The surface this minibinder covers, on a nitroreductase domain-containing protein from Lactobacillaceae, is built mostly from helices and loops. One helical stretch offers aromatic side chains and backbone groups, with glutamates nearby, while neighboring loops and strands mix small nonpolar patches with arginines.

The target sequence is: MDAKEAIINRKAIRQFTDQSIDHQTIVDLLKTAQKAPSWVNAQAGHIYVASGATLEKIRAVHKEAVVNQEKGASDLPVMARTKWPQYSQDNMAEWTQGIAELLGDSWGETFQQAEEALYGAQAVVYLTLPKGYSNWALYDLGAFGEALMVAATAAGLGSMPAYQYIKFPQELRQHLPIPDSEDIIIGIGLGYVNDEAPINQIKAARMPLDEIVTYKD

The starting binder, 67 residues long, is: MLSDLTSKQLVKLFNKAMEYADDIDDFDDDTWKAIQEFLKSDDDFKGVKLTKKEVYRFFNAFNFDWD

Predicted structure:
Amino acid sequence: MDAKEAIINRKAIRQFTDQSIDHQTIVDLLKTAQKAPSWVNAQAGHIYVASGATLEKIRAVHKEAVVNQEKGASDLPVMARTKWPQYSQDNMAEWTQGIAELLGDSWGETFQQAEEALYGAQAVVYLTLPKGYSNWALYDLGAFGEALMVAATAAGLGSMPAYQYIKFPQELRQHLPIPDSEDIIIGIGLGYVNDEAPINQIKAARMPLDEIVTYKD
Amino acid sequence: MLSDLTSKQLVKLFNKAMEYADDIDDFDDDTWKAIQEFLKSDDDFKGVKLTKKEVYRFFNAFNFDWD
Repeated sequence: MDAKEAIINRKAIRQFTDQSIDHQTIVDLLKTAQKAPSWVNAQAGHIYVASGATLEKIRAVHKEAVVNQEKGASDLPVMARTKWPQYSQDNMAEWTQGIAELLGDSWGETFQQAEEALYGAQAVVYLTLPKGYSNWALYDLGAFGEALMVAATAAGLGSMPAYQYIKFPQELRQHLPIPDSEDIIIGIGLGYVNDEAPINQIKAARMPLDEIVTYKD
Repeated sequence: MLSDLTSKQLVKLFNKAMEYADDIDDFDDDTWKAIQEFLKSDDDFKGVKLTKKEVYRFFNAFNFDWD
């Protein structure tokens, strides 16, 4: 798969198969993603991978915390939707409406089951930064994360970037050696795609290019 | 039960919850009380009974992914 095809075909996968990912496959994806640029090549991010028994423990405590209505405590603050620019709020509303139209009356239960199982991910890659990081380090982690997801697509895997992977950082630190000196920024689920799952047919619209791009020759 | 709701009811419930709890981490007893008053007063939800747990799990599932 060429680079353009991998970028175009990358989408969030919300239901993976139960097929495990070979360890070397994950290592090769991470080596590819390391080619992402960073500020003066600072490479400030750290990476933690949960799979197998460790991931199953994380999945179980996540579901328990959600069922018990435990408060999320992500290391990055969540911005209230109403604080976003109006056009972003409109995009988020269209997103929700499109999901509801695609999945019909079962969409709430379908998403609930998927999220509570961490989408059935067979590995989760956690990206962290040392506390006190520059905002440019967040940009750098975004570049790394996208490179990882595109590489996964090119290798025949799917990916899922989600807040739900990092919602309960205290629980994560009980199962992964992530020190309190680091903020957990994002989690990216990896796995083989369940092509038959309706939840994987969600399509994210993009704004018309002329609404976000200004050319000045 | 949440499974008894139509897609349109679910969208309306989600949008209303977002007025009171901009963030799932702020889904507290005051947010739940506001949602209960909405459910009692809205004709589209006449006869509908939902628990706090059902609404929380629904709201939690939708708010926070990337695509």

All structures and binding outcomes here come from computation, and none from experiment. At the start, the binder's first and third helices meet around target Trp107, a loop runs past target Gly72, Val78 and Ala80, and the C-terminal tail reaches target Arg14. Each variant is compared with the parent, meaning the best design up to that point.

D23N+F62V is predicted to bind far better than the starting design. In the third helix, Phe62 lies against target Ile99, Trp107 and Phe111; valine lets go of the isoleucine but stays on the aromatics, which may accommodate a compact side chain more easily. Loop residue Asn23 touches target Val78 as aspartate did, without the charge. Neither replacement can be credited alone, and both are carried forward.

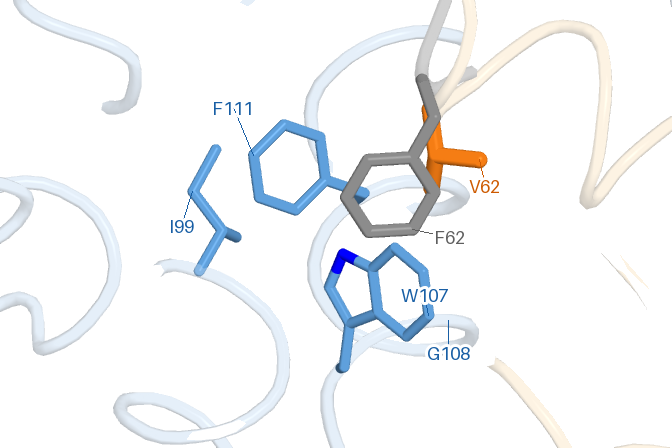
F62V, with the old side chain in gray, the new one in orange, and target Ile99, Trp107 and Phe111 in blue. These views use one predicted model apiece and draw its polar contacts as dashes; a bond that most other predictions lack is treated as absent in the text.

L5N+D22W is strongly disfavored by the calculation. In the parent, Leu5 near the N-terminus only grazes target Asp105, and loop residue Asp22 rests on target Ala80. The variant cannot be placed reliably on the target, so there are no new contacts to interpret. Tryptophan may be too bulky here, but that is a guess.

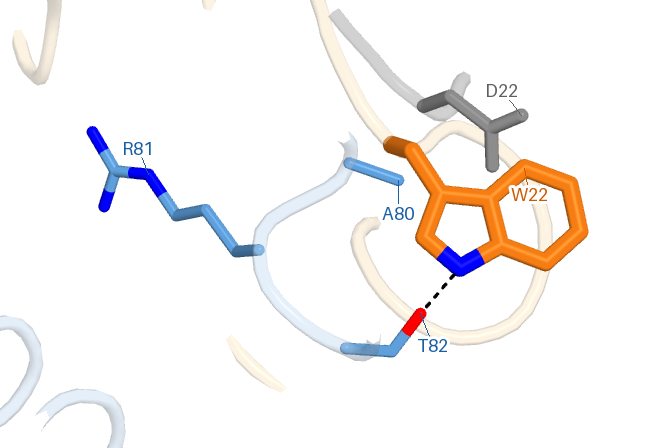
D22W, shown with target Ala80, Arg81 and Thr82.

D25T+Y56T is predicted to bind worse. The binder's Asp25 hydrogen-bonds to the backbone of target Gly72, while Tyr56, in the third helix, covers target Val66 and Gln69 and bonds to the Glu70 backbone. Thr25 hardly reaches the target, and Thr56 keeps only Gln69. Threonine has a hydroxyl, but apparently holds it too close to its own backbone to serve this target loop.

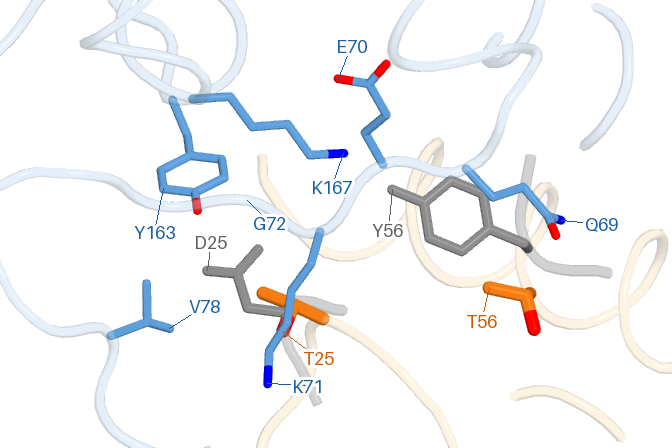
D25T+Y56T beside target Gln69, Glu70, Lys71 and Gly72.

The calculation favors S7A+L10Q, both in the first helix. Ala7 gives up serine's hydrogen bond to the backbone of target Ala100 but stays against Gly104. Gln10 lies on target Trp107 as leucine did and adds hydrogen bonds to the backbone of Asp105 and Gly108. Glutamine plausibly suits a spot where an aromatic ring adjoins accessible peptide groups, since it offers both a carbon stem and an amide. The pair joins the parent.

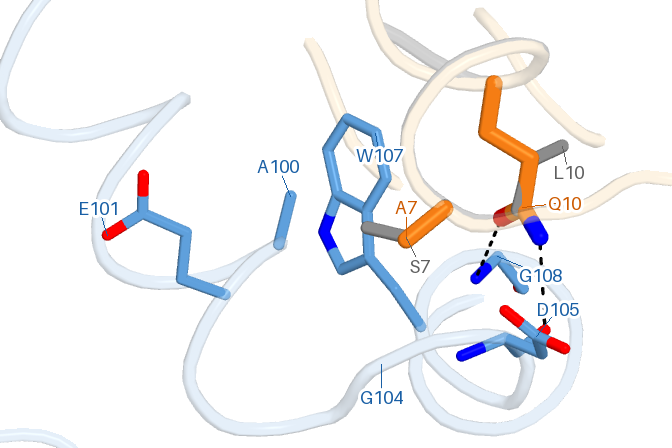
S7A+L10Q with target Ala100, Gly104, Asp105, Trp107 and Gly108.

A61V+F64Y is predicted to be strongly deleterious. Ala61, in the third helix, sits against target Phe111 and Gln112, and valine adds Gly108. In the tail, Tyr64 stays on target Tyr163 and gains a backbone hydrogen bond to it. Farther away, binder Phe14 and Asp22 lose target Arg81 and Ala80, suggesting that added bulk at one position or both shifts the binder.

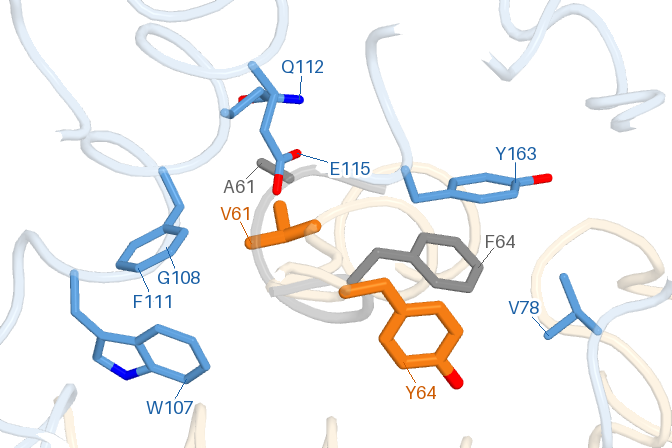
A61V+F64Y among target Gly108, Phe111, Gln112 and Tyr163.

For K52S+F58Y, the prediction is worse binding. Both lie in the third helix. Ser52 hydrogen-bonds to target Gln69, which lysine only brushed, and Tyr58 covers target Trp107 and Gly108 just as phenylalanine did. Binder Leu2 and Asp22 lose contacts elsewhere, but the local changes do not explain the result.

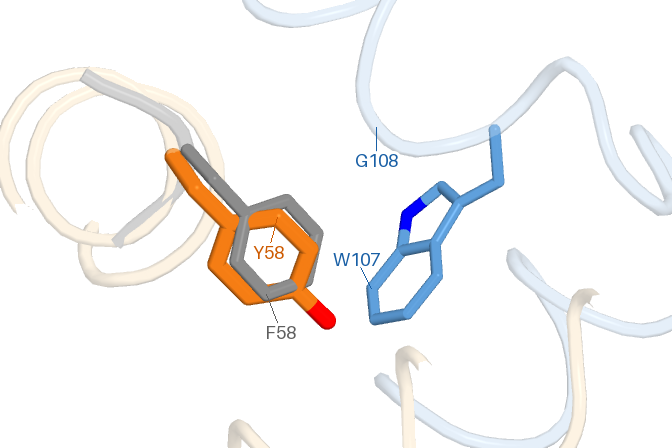
F58Y next to target Trp107 and Gly108.

Q10E+F64L is predicted to bind far worse. Glu10 remains on target Trp107, but its hydrogen bonds shift from the backbone of Asp105 and Gly108 to that of Ser106, Trp107 and Gly108. Leu64 keeps target Tyr163 and adds Val78. Unlike an amide, a carboxylate cannot donate a hydrogen bond, and its charge may be unwelcome near target Asp105, although this pairing does not isolate it.

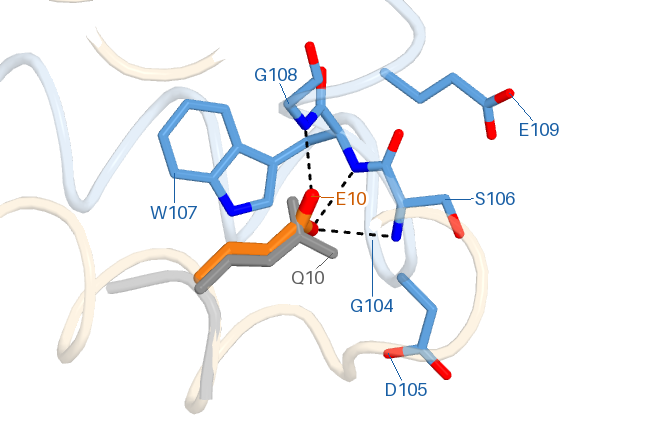
Q10E alongside target Asp105, Ser106, Trp107 and Gly108.

The calculation strongly disfavors T6F+R57V. Phe6, just ahead of the first helix, makes fuller contact with target Asp105 than threonine did. In the third helix, Val57 still touches target Gln112 but loses arginine's salt bridge to Glu116. That missing charge pair is a likely cost, and valine is also a poorer helix former.

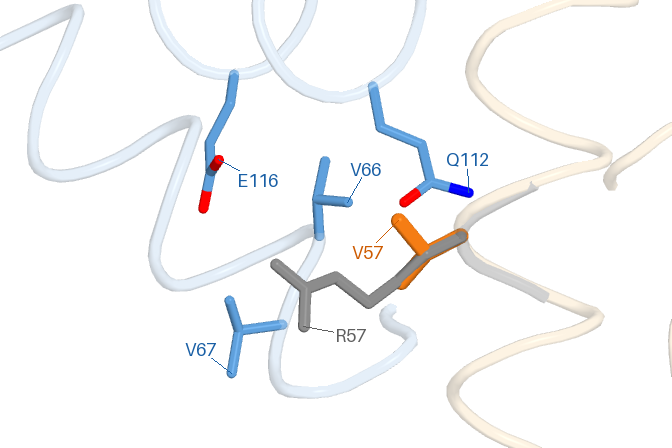
R57V with target Val66, Val67, Gln112 and Glu116.

N60F+D65V is predicted to be highly deleterious. From the third helix, Asn60 touches target Val66 and hydrogen-bonds to Glu115 and Lys167; phenylalanine retains only a backbone bond to Gln164. In the tail, Val65 stays on target Trp95 but loses aspartate's salt bridge to Arg14. Both replacements take polar partners away from charged target residues, so either could be responsible.

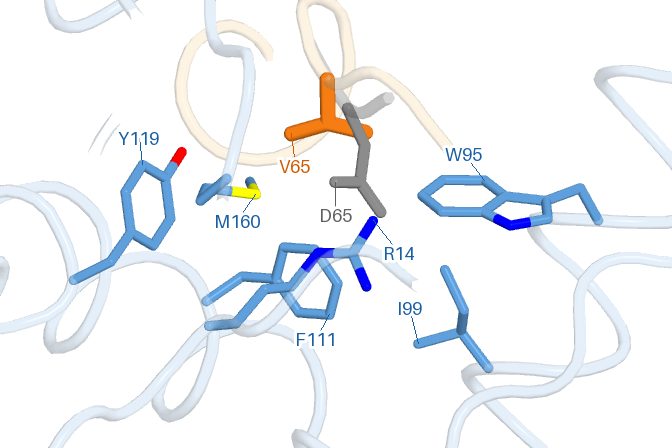
D65V amid target Arg14, Trp95, Phe111 and Tyr119.

With L2K+N60Y, predicted binding is far worse. Leu2 lies on target Gly108 and Glu109, whereas lysine finds no lasting contact, despite that nearby acid. Tyr60 merely skims target Glu115, Gln164 and Lys167, all hydrogen-bond partners of asparagine. As in the Phe60 variant, binder Asp25 comes off target Gly72, hinting that a ring at position 60 disturbs the neighboring interface.

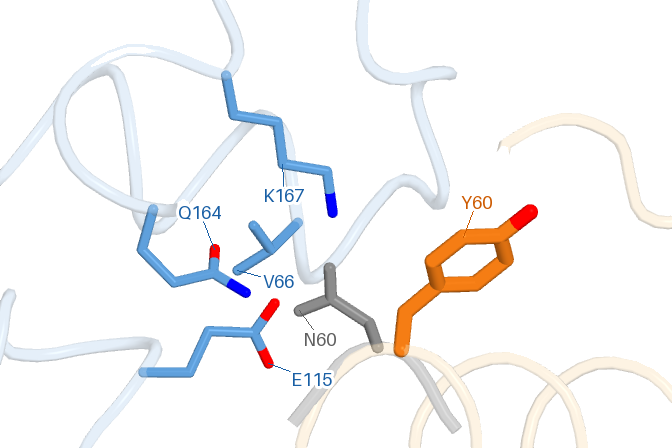
N60Y with target Val66, Glu115, Gln164 and Lys167.

F64L+W66I is predicted to bind better, and becomes the parent. Leu64 reaches target Val78 as well as Tyr163. Ile66 gives up tryptophan's contact with target Ile186 but keeps Pro161, Ala162 and a backbone hydrogen bond to Arg14. Binder Asp25 also gains a salt bridge to target Lys167. Smaller aliphatic residues may let the tail settle more easily. Leucine's presence here also points to Q10E as the likelier liability in the earlier pairing.

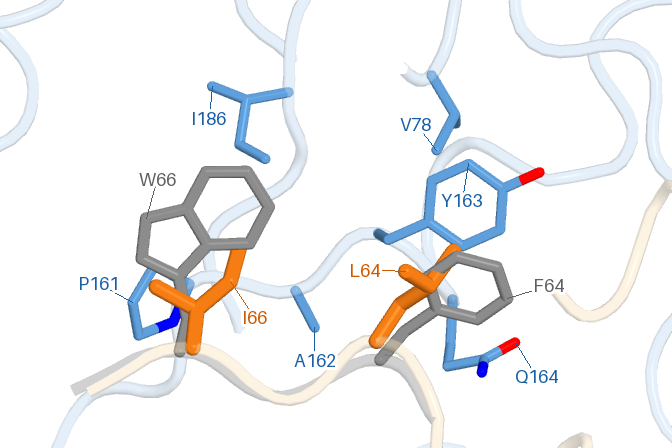
F64L+W66I against target Val78, Pro161, Ala162, Tyr163 and Ile186.

L5I+Q10T is heavily disfavored by the calculation. Ile5, like leucine, scarcely meets target Asp105. Thr10 touches and hydrogen-bonds to target Trp107 but loses glutamine's bonds to the Asp105 and Gly108 backbone, and binder Asp25 loses its salt bridge. The shorter reach at position 10 seems the more probable cause.

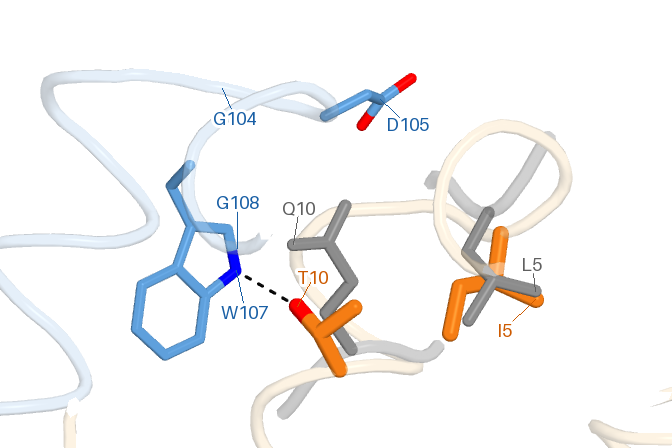
L5I+Q10T near target Gly104, Asp105, Trp107 and Gly108.

S3Y+L64F is predicted to be roughly neutral, so the parent stays. Ser3 touches target Glu109, and tyrosine adds packing and hydrogen bonds with Gly108 and Gln112, while binder Leu2 loses Gly108. Phe64 contacts target Val78 and Tyr163 as leucine does, but the binder's Asp25 salt bridge and Ile66 backbone bond disappear. Gains and losses may simply cancel.

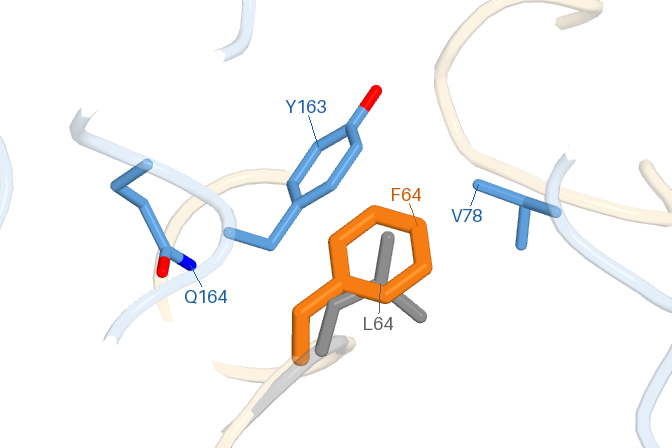
L64F beside target Val78, Tyr163 and Gln164.

K52N+Y56H is predicted to be deleterious. Position 52 remains at the fringe of target Gln69. His56 keeps Gln69 but loses target Val66 and the hydrogen bond to the Glu70 backbone, as threonine did, and binder Asn23 and Asp25 lose some contacts too. Tyrosine's long ring and terminal hydroxyl appear to matter here.

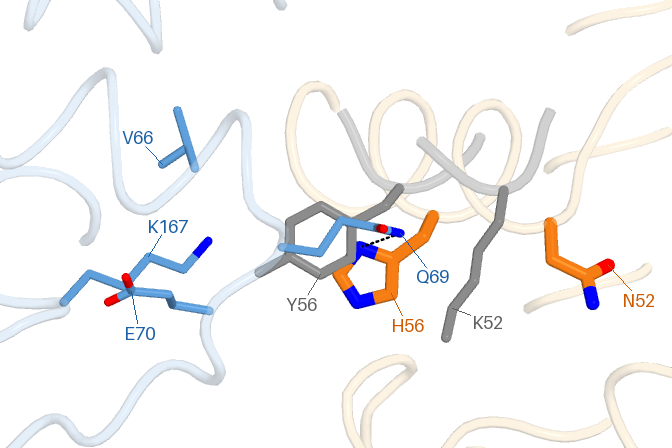
K52N+Y56H with target Val66, Gln69, Glu70 and Lys167.

N63D+D65Q is predicted to be beneficial, and both tail replacements are kept. Asp63 loses asparagine's backbone hydrogen bond to target Arg81 and has no stable partner. Gln65 exchanges the salt bridge with target Arg14 for hydrogen bonds to Arg14 and Tyr119, and lies against Trp95 as well as Phe111. A longer, neutral side chain may better suit this partly aromatic site, though the first helix also gains contacts and neither replacement is tested alone.

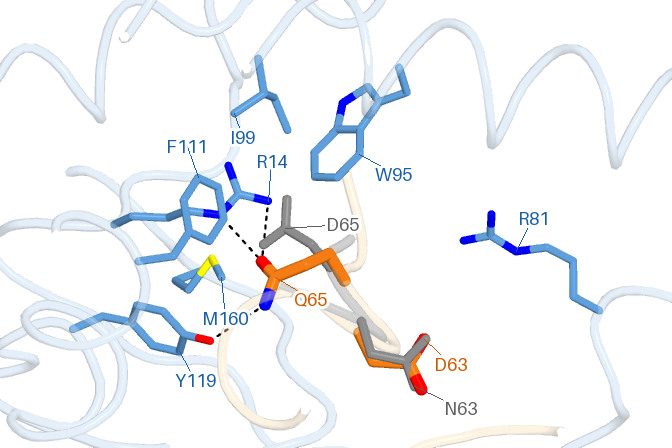
N63D+D65Q among target Arg14, Arg81, Trp95, Phe111 and Tyr119.

Far worse binding is predicted for S3G+Q65Y. Gly3 preserves serine's backbone hydrogen bond to target Glu109. Tyr65 keeps target Trp95 but loses Arg14, Tyr119 and Phe111. Its rigid ring probably cannot place a polar group where glutamine does, and glycine may additionally loosen the N-terminus.

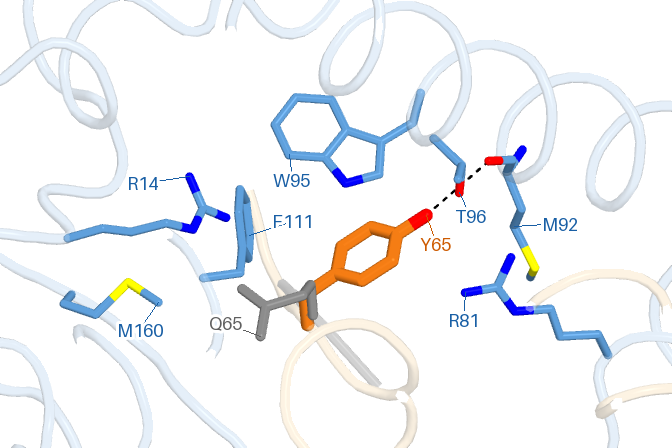
Q65Y with target Arg14, Trp95 and Phe111.

N23V+K52N is disfavored by the calculation. Val23 adds target Ala80 to asparagine's contact with Val78, and Asn52, like lysine, only brushes target Gln69. These local contacts do not account for the decline. It may instead reflect binder Phe14 leaving target Thr96, or binder Asp25 losing its salt bridge to target Lys167.

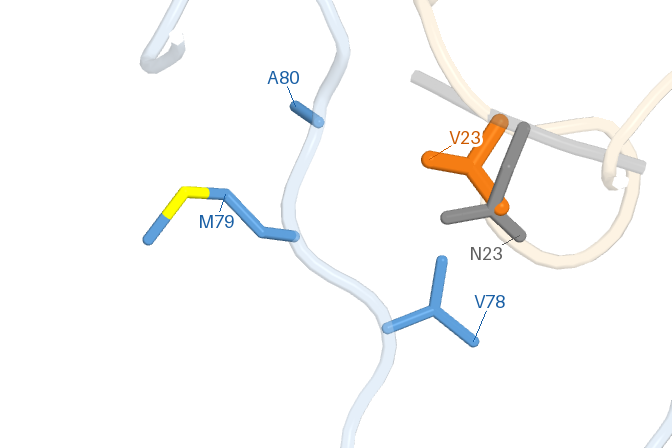
N23V alongside target Val78, Met79 and Ala80.

The best design overall carries S7A+L10Q+D23N+F62V+N63D+F64L+D65Q+W66I. It is predicted to bind far better than the start, and its interface is modelled with confidence.

Its sequence is: MLSDLTAKQQVKLFNKAMEYADNIDDFDDDTWKAIQEFLKSDDDFKGVKLTKKEVYRFFNAVDLQID

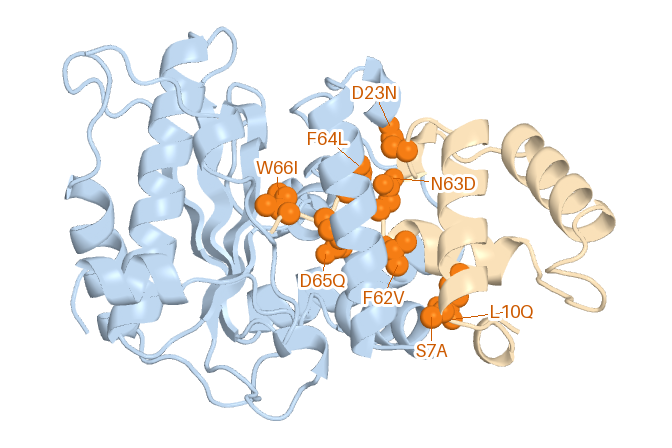
The whole final complex, with the target in pale blue, the binder in pale orange and the side chains that differ from the start as orange spheres.

Because replacements come in pairs, the preferences of single positions are inferences. Around target Trp107 and Phe111, the predictions favor compact nonpolar residues, the binder's Ala7, Ala61 and Val62, next to Phe58. They also favor Gln10, which both lies on the tryptophan and reaches the adjacent backbone. On the polar part of the site, they favor keeping binder Asp25 for target Gly72 and Lys167, Tyr56 for target Val66 and Glu70, Arg57 for target Glu116, and Asn60 for target Glu115, Gln164 and Lys167. In the tail, they favor aliphatic Leu64 and Ile66 flanking Gln65, whose amide reaches target Arg14 and Tyr119.

The predictions argue against aromatic rings at binder positions 60 and 65, glutamate or threonine at 10, shorter side chains at 56 and 57, and possibly extra bulk at 22 and 61. Broadly, they favor modest side chains on this target's nonpolar patches, together with polar ones of just the length needed to reach its backbone and charged groups.